A binder to this site on the archaeal threonyl-tRNA synthetase editing domain-containing protein had to compete with water for a largely polar surface. Glutamates and glutamines lined its strands, and a neighboring helix added arginine and lysine. With little hydrophobic surface on offer, the problem was to place complementary charges and hydrogen-bonding groups while lying against the carbon stems of long, flexible side chains.

Target sequence: MRVLQLHCSEFGYEVKKETPVAEQPANPKEQQLEDVLVCFICYEKSDEGRTDEITKEFVENIKVDVSRIGCSSVLLYPYAHLSKNLGSPRRAKGFLNNLRQSLQKEGIEVHKSPFGWYKAFNLACIGHPLSEAYREF

Starting nanobody, numbered sequentially along its chain: EVQLVESGGGVVQPGGSLRLSCAASGSGFSIGTAYWYRQAAGIERELIATIGRRGRTYYVDSVKGRFTISRDNSENTMYLQMNSLRAEDTGLYYCAALIRIGREYGEYWGQGTLVTVSS

Modelled complex:
Amino acid sequence: MRVLQLHCSEFGYEVKKETPVAEQPANPKEQQLEDVLVCFICYEKSDEGRTDEITKEFVENIKVDVSRIGCSSVLLYPYAHLSKNLGSPRRAKGFLNNLRQSLQKEGIEVHKSPFGWYKAFNLACIGHPLSEAYREF
Amino acid sequence: EVQLVESGGGVVQPGGSLRLSCAASGSGFSIGTAYWYRQAAGIERELIATIGRRGRTYYVDSVKGRFTISRDNSENTMYLQMNSLRAEDTGLYYCAALIRIGREYGEYWGQGTLVTVSS
């Protein structure tokens, strides 16, 4: 799993066009968030069969990050462009839902953008020393 | 346990107004981000308005300038003021929220309240 994390003062998205693997329904179709840790997430083929391990590691990292930066919420944003070696769309959808549930159990407000949609987005990354991170799991 | 209950739906003429309420019942919780959705007959449920814990709002274009989402955290109640209603606003209106109970967040939905705009 590859993740690009951006602590944003503002982040917004709007779904534009479905792909063949689009999550139905696309809810919410658009959203605007403030003071959010945005996680651009790519589920990879090598993650299949390791989902419990990478979920645990991701959740532990996000707990530390949220504690350090003090953001209001987390956004899970499916972002296939981080890897050439994608996992199956069905497993990626289930994995992202499981990540959301696992973070919510840790008392984190979590949002998730629709899987498999082309989306327009806007962002304002805050730019403090901890506002950007790239991780591989 | 926490339940969301919508109220304030009814029949109204085009150009009229309605105020919807969404009350969270129970104890030992806090409401994070809250939403209003609507569902017209034969159409998927769509998000129409969002309000954050600190009161920041967001609206889809079809309702912007006509609808106002608000919240009263002391009463655990969210509102949707709907002005300049049109026939296309007819539908079932749902509130939803991310709610923290103890150490956990969850997503909660109301049962919906019907709004009919007809002459």
């Amino acid at each position: 799993m590859r993740v690009l994390q951006l602590h944003c003062s503002e982040f917004g998205y709007e779904v534009k066009k479905e792909t063949p693997v689009a999550e139905q329904p696309a809810n919410p179709k658009e959203q605007q968030l403030e003071d959010v840790l945005v996680c651009f997430i790519c589920y990879e083929k090598s993650d299949e069969g390791r989902t419990d391990e990478i979920t645990k590691e991701f959740v532990e990292n996000i707990k530390v990050d949220v504690s350090r930066i003090g953001c209001s919420s987390v956004l899970l944003y499916p972002y296939a462009h981080l890897s050439k070696n994608l996992g199956s769309p069905r497993r990626a959808k289930g994995f992202l839902n499981n990540l959301r549930q696992s973070l919510q159990k840790e008392g984190i407000e979590v949002h998730k953008s629709p899987f498999g949609w082309y989306k327009a987005f806007n962002l304002a990354c805050i730019g403090h020393p901890l506002s950007e991170a790239y991780r591989e799991f | 346990e926490v339940q969301l209950v919508e109220s304030g739906g009814g029949v109204v003429q085009p150009g009229g107004s309605l105020r919807l309420s969404c009350a969270a019942s129970g104890s030992g919780f806090s409401i994070g981000t809250a939403y209003w959705y609507r569902q017209a007959a034969g159409i998927e449920r769509e998000l129409i308005a969002t309000i954050g814990r600190r009161g920041r709002t967001y609206y889809v274009d079809s309702v912007k300038g006509r609808f106002t989402i608000s919240r009263d955290n002391s009463e655990n109640t969210m509102y949707l003021q709907m002005n300049s209603l049109r026939a296309e606003d007819t539908g079932l209106y749902y509130c939803a929220a991310l709610i923290r109970i103890g150490r956990e967040y969850g997503e909660y939905w109301g049962q919906g309240t019907l709004v009919t705009v007809s002459s």

Every structure and outcome described here was computed, with nothing measured in a laboratory. In the starting model, the binder's CDR1 loop met target Glu109 and His111, CDR2 lay along target Glu30 to Glu34, and CDR3 covered the end of the helix and the loop following it. Each trial made substitutions in the best binder so far, called the template.

## Trial 1: positions 56, 58 and 100

Changing arginine 56 to glutamine, tyrosine 58 to threonine and arginine 100 to aspartate made predicted binding far weaker. In the template, Arg56 had formed salt bridges with target Glu10 and Glu34, Tyr58 had hydrogen-bonded to target Glu30, and Arg100 had only grazed target Gly107. The variant could not be placed reliably. Removing positive charge and an aromatic ring beside acidic strands may both have contributed.

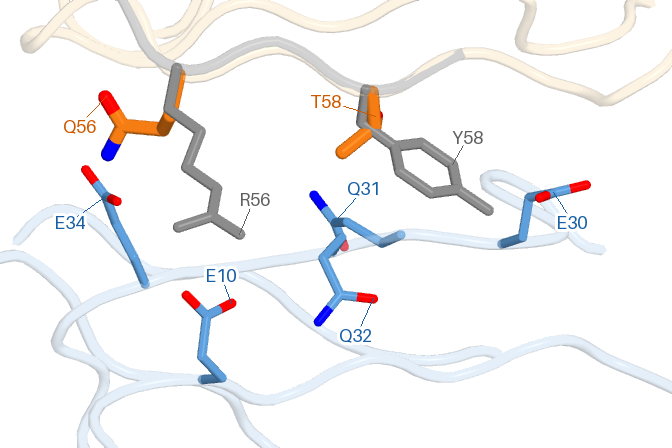
Arginine 56 to glutamine and tyrosine 58 to threonine, overlaid on the template pose near target Glu10, Glu30 and Glu34, with old side chains gray, new ones orange and target residues blue. Throughout, dashed lines are the polar contacts of just the one model drawn; the discussion ignores those that don't recur across predictions.

## Trial 2: position 102

The substitution of glycine 102 to serine was predicted to be beneficial, and the variant became the template. Neither residue held a steady contact with the target, and binder Arg45 lost a backbone hydrogen bond to target Asn27, so the contacts did not explain the gain. Serine, being less flexible than glycine, may have steadied CDR3.

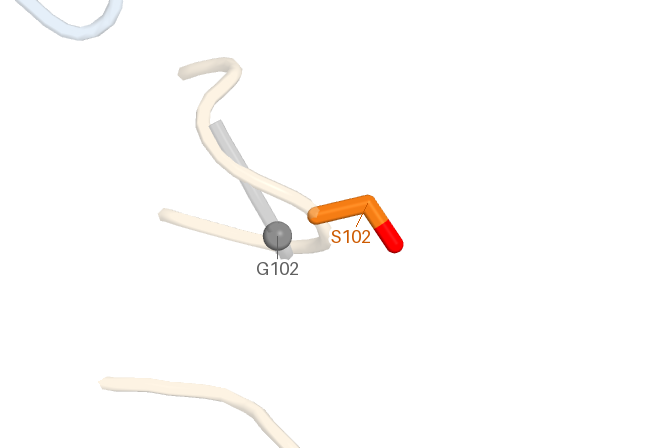
Glycine 102 to serine, with no target residue near enough to draw.

## Trial 3: positions 35, 104 and 105

With tyrosine 35 to arginine, glutamate 104 to serine and tyrosine 105 to valine, predicted affinity decreased sharply. Binder Tyr35 had hydrogen-bonded to target Gln31 and His111, binder Glu104 had rested against target Lys105, and binder Tyr105 had spread over target Gln104 and Gly107 to Glu109. No dependable complex emerged, plausibly because two contacting rings were removed at once.

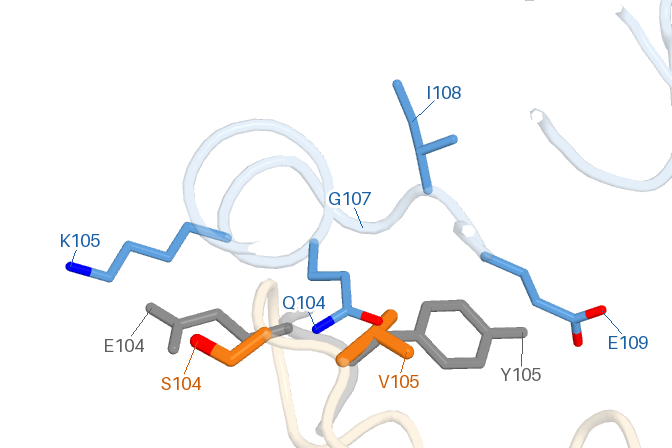
Tyrosine 105 to valine and glutamate 104 to serine, overlaid on the template pose near target Gln104, Lys105 and Glu109.

## Trial 4: positions 56, 58 and 104

Together, arginine 56 to lysine, tyrosine 58 to phenylalanine and glutamate 104 to glutamine were predicted to be neutral, and the template was retained. Binder Lys56 touched target Glu34 without the former salt bridge, and Phe58 lay against target Glu30 and Gln32 without tyrosine's hydrogen bond. The new glutamine still met target Lys105. Preserving approximate shape apparently sufficed in this combination.

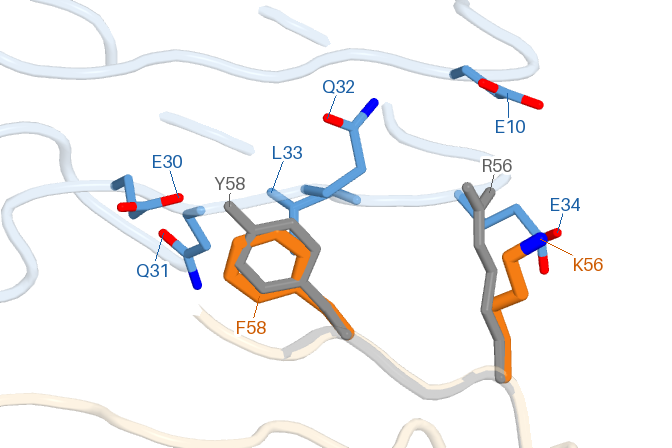
Tyrosine 58 to phenylalanine and arginine 56 to lysine beside target Glu30, Gln32 and Glu34.

## Trial 5: positions 35, 104 and 107

Tyrosine 35 to threonine, glutamate 104 to asparagine and glutamate 107 to tyrosine were expected to hurt greatly, leaving the binder's placement uncertain. Binder Glu107 had only brushed target Arg100. Threonine was probably too short to reach target Gln31 and His111, and asparagine may have fitted target Lys105 poorly, but the effects were not separated.

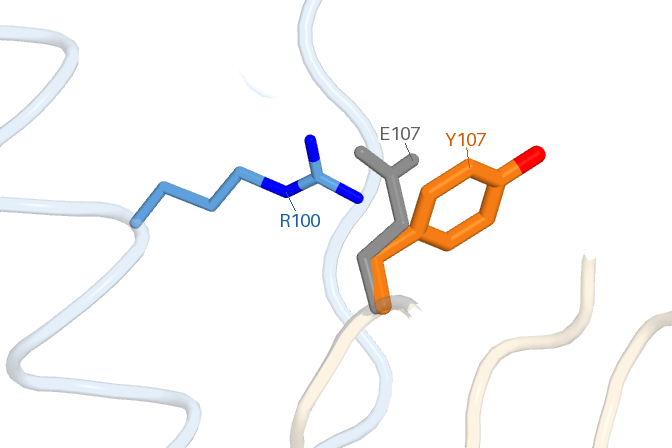
Glutamate 107 to tyrosine, overlaid on the template pose near target Arg100.

## Trial 6: position 104

On its own, glutamate 104 to tyrosine was predicted to destabilize the complex severely. The glutamate had lain against target Lys105, whereas the variant had no reliable binding geometry. Lost charge seemed an incomplete explanation, since glutamine had been tolerated in trial 4. This version of CDR3 may have accommodated the bulky ring poorly.

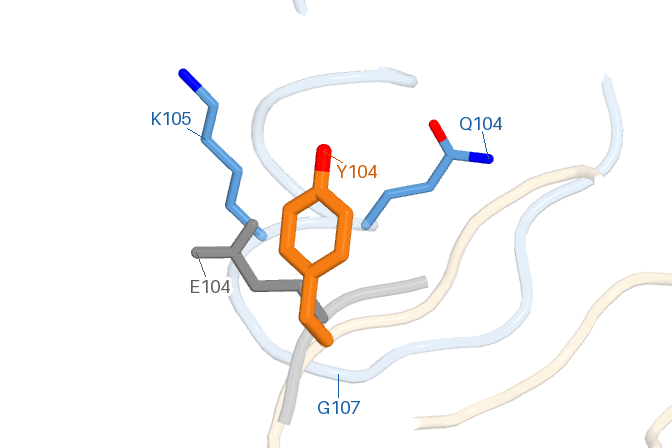
Glutamate 104 to tyrosine beside target Gln104, Lys105 and Gly107.

## Trial 7: positions 56, 102 and 104

Combining arginine 56 to tyrosine, serine 102 to glycine and glutamate 104 to serine gave much weaker predicted binding and no trustworthy arrangement. The set removed the salt bridge to target Glu34, shortened the side chain facing target Lys105 and reversed the favorable substitution of trial 2. No single member could be blamed.

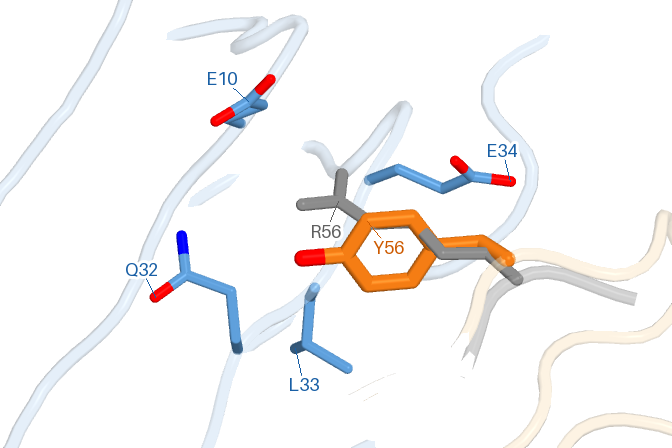
Arginine 56 to tyrosine near target Glu10, Gln32 and Glu34.

## Trial 8: positions 56, 103 and 104

Arginine 56 to asparagine, arginine 103 to serine and glutamate 104 to arginine were predicted to be strongly deleterious. Binder Arg103 had bonded to target Gly107 through the backbone, which serine could in principle also do. Shortening the residue facing target Glu34 and putting a cation beside target Lys105 seemed likelier causes, although the new contacts could not be assigned.

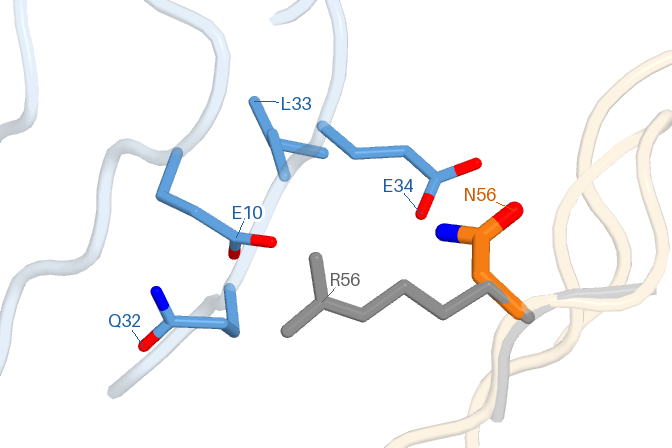
Arginine 56 to asparagine, overlaid on the template pose near target Glu10 and Glu34.

## Trial 9: position 56

After the single substitution of arginine 56 to histidine, predicted affinity decreased steeply. Histidine still touched target Glu34, with a hydrogen bond replacing the salt bridge. Its shorter side chain may have covered the strand less well, but the contacts did not explain so large a loss, because lysine had also given up the salt bridge in trial 4.

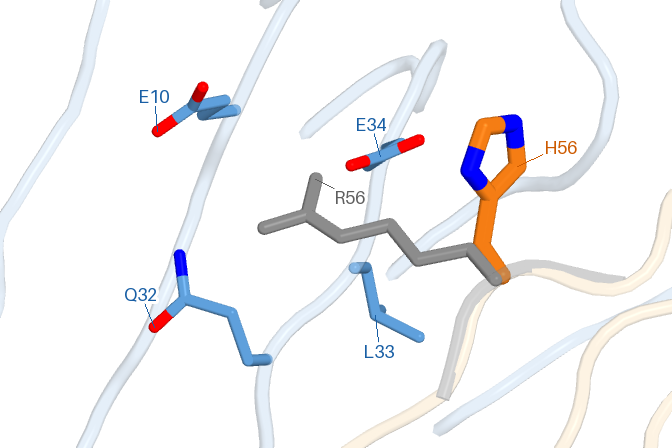
Arginine 56 to histidine beside target Glu10, Gln32 and Glu34.

## Trial 10: positions 56, 100 and 105

Changing arginine 56 to serine, arginine 100 to lysine and tyrosine 105 to isoleucine was expected to hurt. Binder Ser56 exchanged the salt bridge with target Glu34 for a hydrogen bond, while Lys100 remained at the fringe. Binder Ile105 kept the backbone bond to target Gln104 and the same neighbors as tyrosine. The smaller side chains may have buried less surface against those partners.

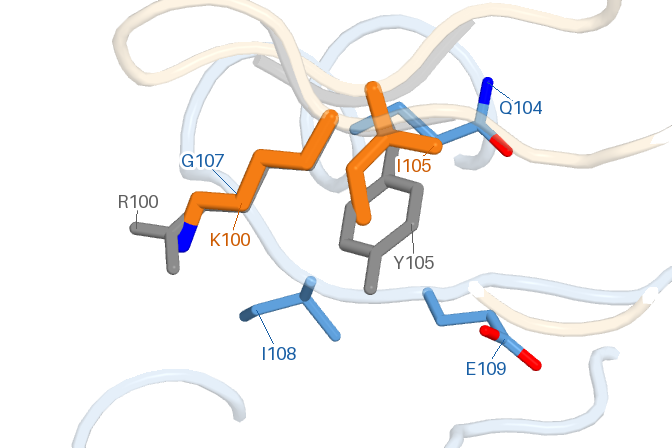
Tyrosine 105 to isoleucine and arginine 100 to lysine near target Gln104 and Gly107 to Glu109.

## Trial 11: positions 104 and 107

Two charge reversals, glutamate 104 to arginine and glutamate 107 to arginine, were predicted to destabilize the complex greatly. The glutamates had faced target Lys105 and, more loosely, target Arg100. The variant found no convincing position, consistent with repulsion between the new arginines and this basic stretch of helix.

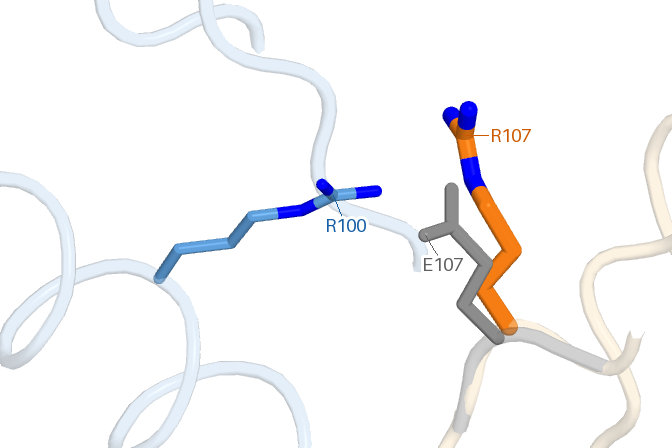
Glutamate 107 to arginine, overlaid on the template pose near target Arg100.

## Trial 12: positions 32 and 58

When glycine 32 to alanine was paired with tyrosine 58 to phenylalanine, predicted binding was far weaker and the interface unresolved. Binder Gly32 had lightly touched target Glu109, and Tyr58 had hydrogen-bonded to target Glu30. Because phenylalanine had been tolerated in trial 4, suspicion fell on alanine, whose methyl group might have crowded or reshaped CDR1, but it was not tested alone.

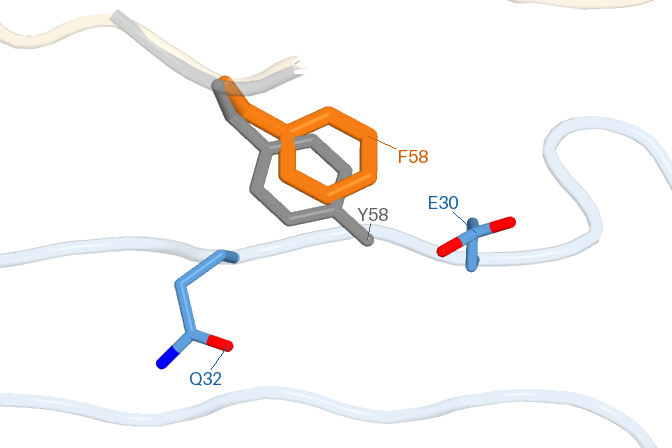
Tyrosine 58 to phenylalanine, overlaid on the template pose near target Glu30 and Gln32.

## Trial 13: positions 100 and 103

With arginine 100 to glutamine and arginine 103 to glycine, predicted affinity increased, and both substitutions entered the template. Binder residue 100 still grazed target Gly107, and residue 103 kept its backbone bond to that glycine, so the contacts offered no explanation. Removing two long cations may have eased repulsion within CDR3 or against the target helix.

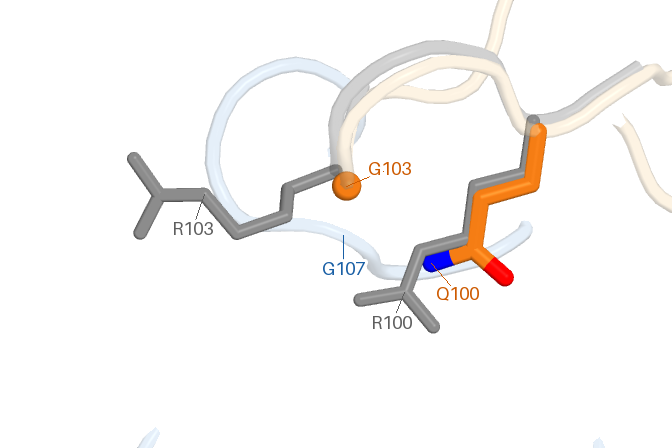
Arginine 103 to glycine and arginine 100 to glutamine beside target Gly107.

## Trial 14: positions 56, 98 and 103

Arginine 56 to tyrosine, leucine 98 to asparagine and glycine 103 to asparagine were predicted to stabilize the complex, and all were carried forward. Binder Tyr56 gave up salt bridges with target Glu10 and Glu34 and lay against target Gln32 and Glu34. Binder Asn98 touched target Glu109 as leucine had, and Asn103 kept the backbone bond to target Gly107. A broad ring may have compensated for the lost charge, and an amide may have suited the polar surroundings of position 98. Neither effect was isolated, and Tyr56 had also been part of the unfavorable set in trial 7.

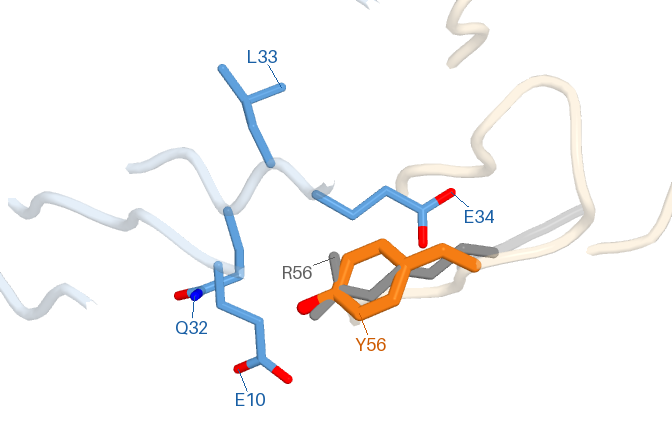
Arginine 56 to tyrosine beside target Glu10, Gln32 and Glu34.

## Trial 15: position 104

Repeated on the new template, glutamate 104 to tyrosine left predicted affinity about unchanged and was not adopted. The ring kept the contact with target Lys105 and also reached target Gln104. Binder Tyr105 ceased to lie against that glutamine but gained a hydrogen bond to target Glu109, while binder Arg54 lost one to target Ser72. The contrast with trial 6 indicated that the cost of this substitution depended on the surrounding sequence.

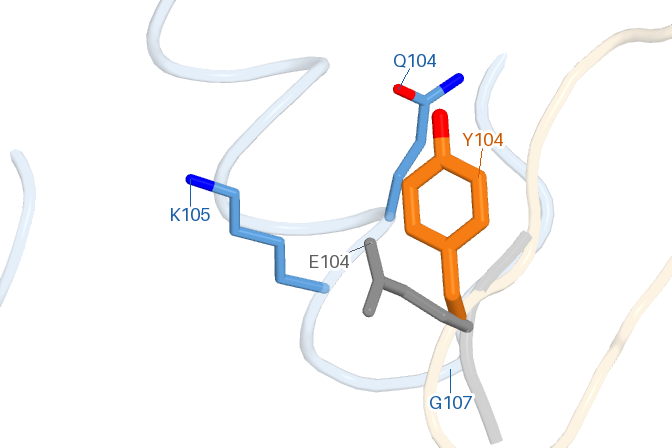
Glutamate 104 to tyrosine near target Gln104, Lys105 and Gly107.

## Trial 16: positions 52, 54 and 105

Glycine 52 to histidine, arginine 54 to leucine and tyrosine 105 to glutamine were predicted to be highly deleterious, with no credible bound arrangement. Binder Gly52 had made no steady contact, but Arg54 had formed a salt bridge with target Asp35 and a hydrogen bond to target Ser72, neither available to a leucine side chain. Added bulk at position 52 and loss of the ring over target Gly107 to Glu109 may also have mattered.

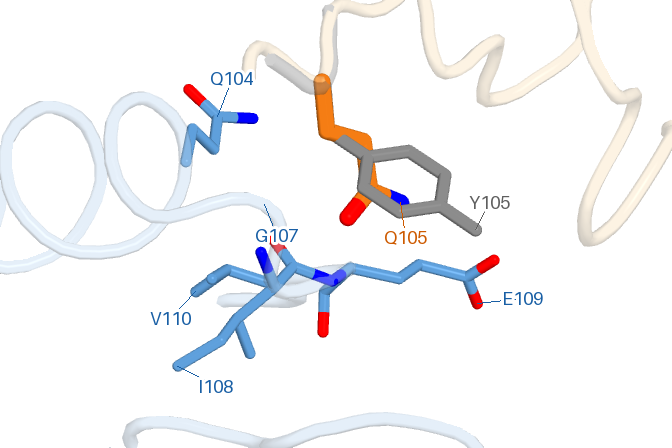
Tyrosine 105 to glutamine, overlaid on the template pose near target Gln104 and Gly107 to Val110.

## The resulting design

The best design was that of trial 14, whose predicted binding was far stronger than that of the start and whose interface was modelled with confidence. It differed from the start by Tyr56, Asn98, Gln100, Ser102 and Asn103.

Final sequence: EVQLVESGGGVVQPGGSLRLSCAASGSGFSIGTAYWYRQAAGIERELIATIGRRGYTYYVDSVKGRFTISRDNSENTMYLQMNSLRAEDTGLYYCAANIQISNEYGEYWGQGTLVTVSS

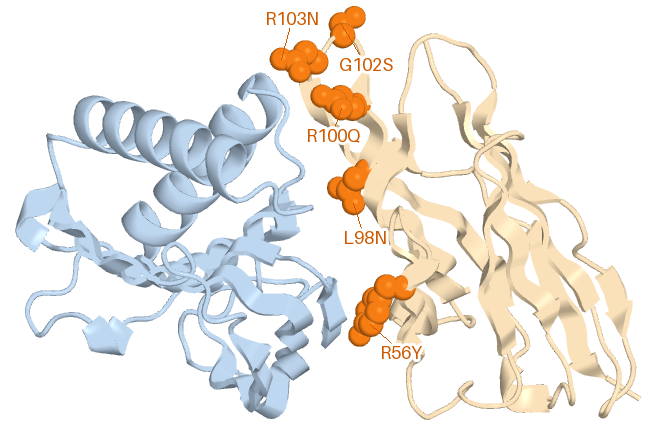
The final complex, with the target pale blue, the binder pale orange and side chains differing from the start as orange spheres.

The predictions favored a binder that laid tyrosines across this polar surface: Tyr35 at target His111, Tyr56 and Tyr58 along target Glu30 to Glu34, and Tyr105 over target Gln104 and Gly107 to Glu109. The small, polar binder Thr33 hydrogen-bonded to target Glu109, while nonpolar Leu47 and Val60 met target Pro28 and Glu30. Complementary charges surrounded these contacts, with binder Glu44, Arg54 and Glu107 pairing with target Lys29, Asp35 and Arg100, respectively.

In CDR3, the predictions preferred serine to glycine at position 102 and uncharged residues at positions 100 and 103, the latter bonding through its backbone. Glutamate was the safest choice at position 104. They disfavored histidine at position 56 and, on evidence from combined substitutions only, short polar residues there, arginines at positions 104 and 107, enlargement of Gly32 or Gly52, and loss of the rings at positions 35, 58 and 105.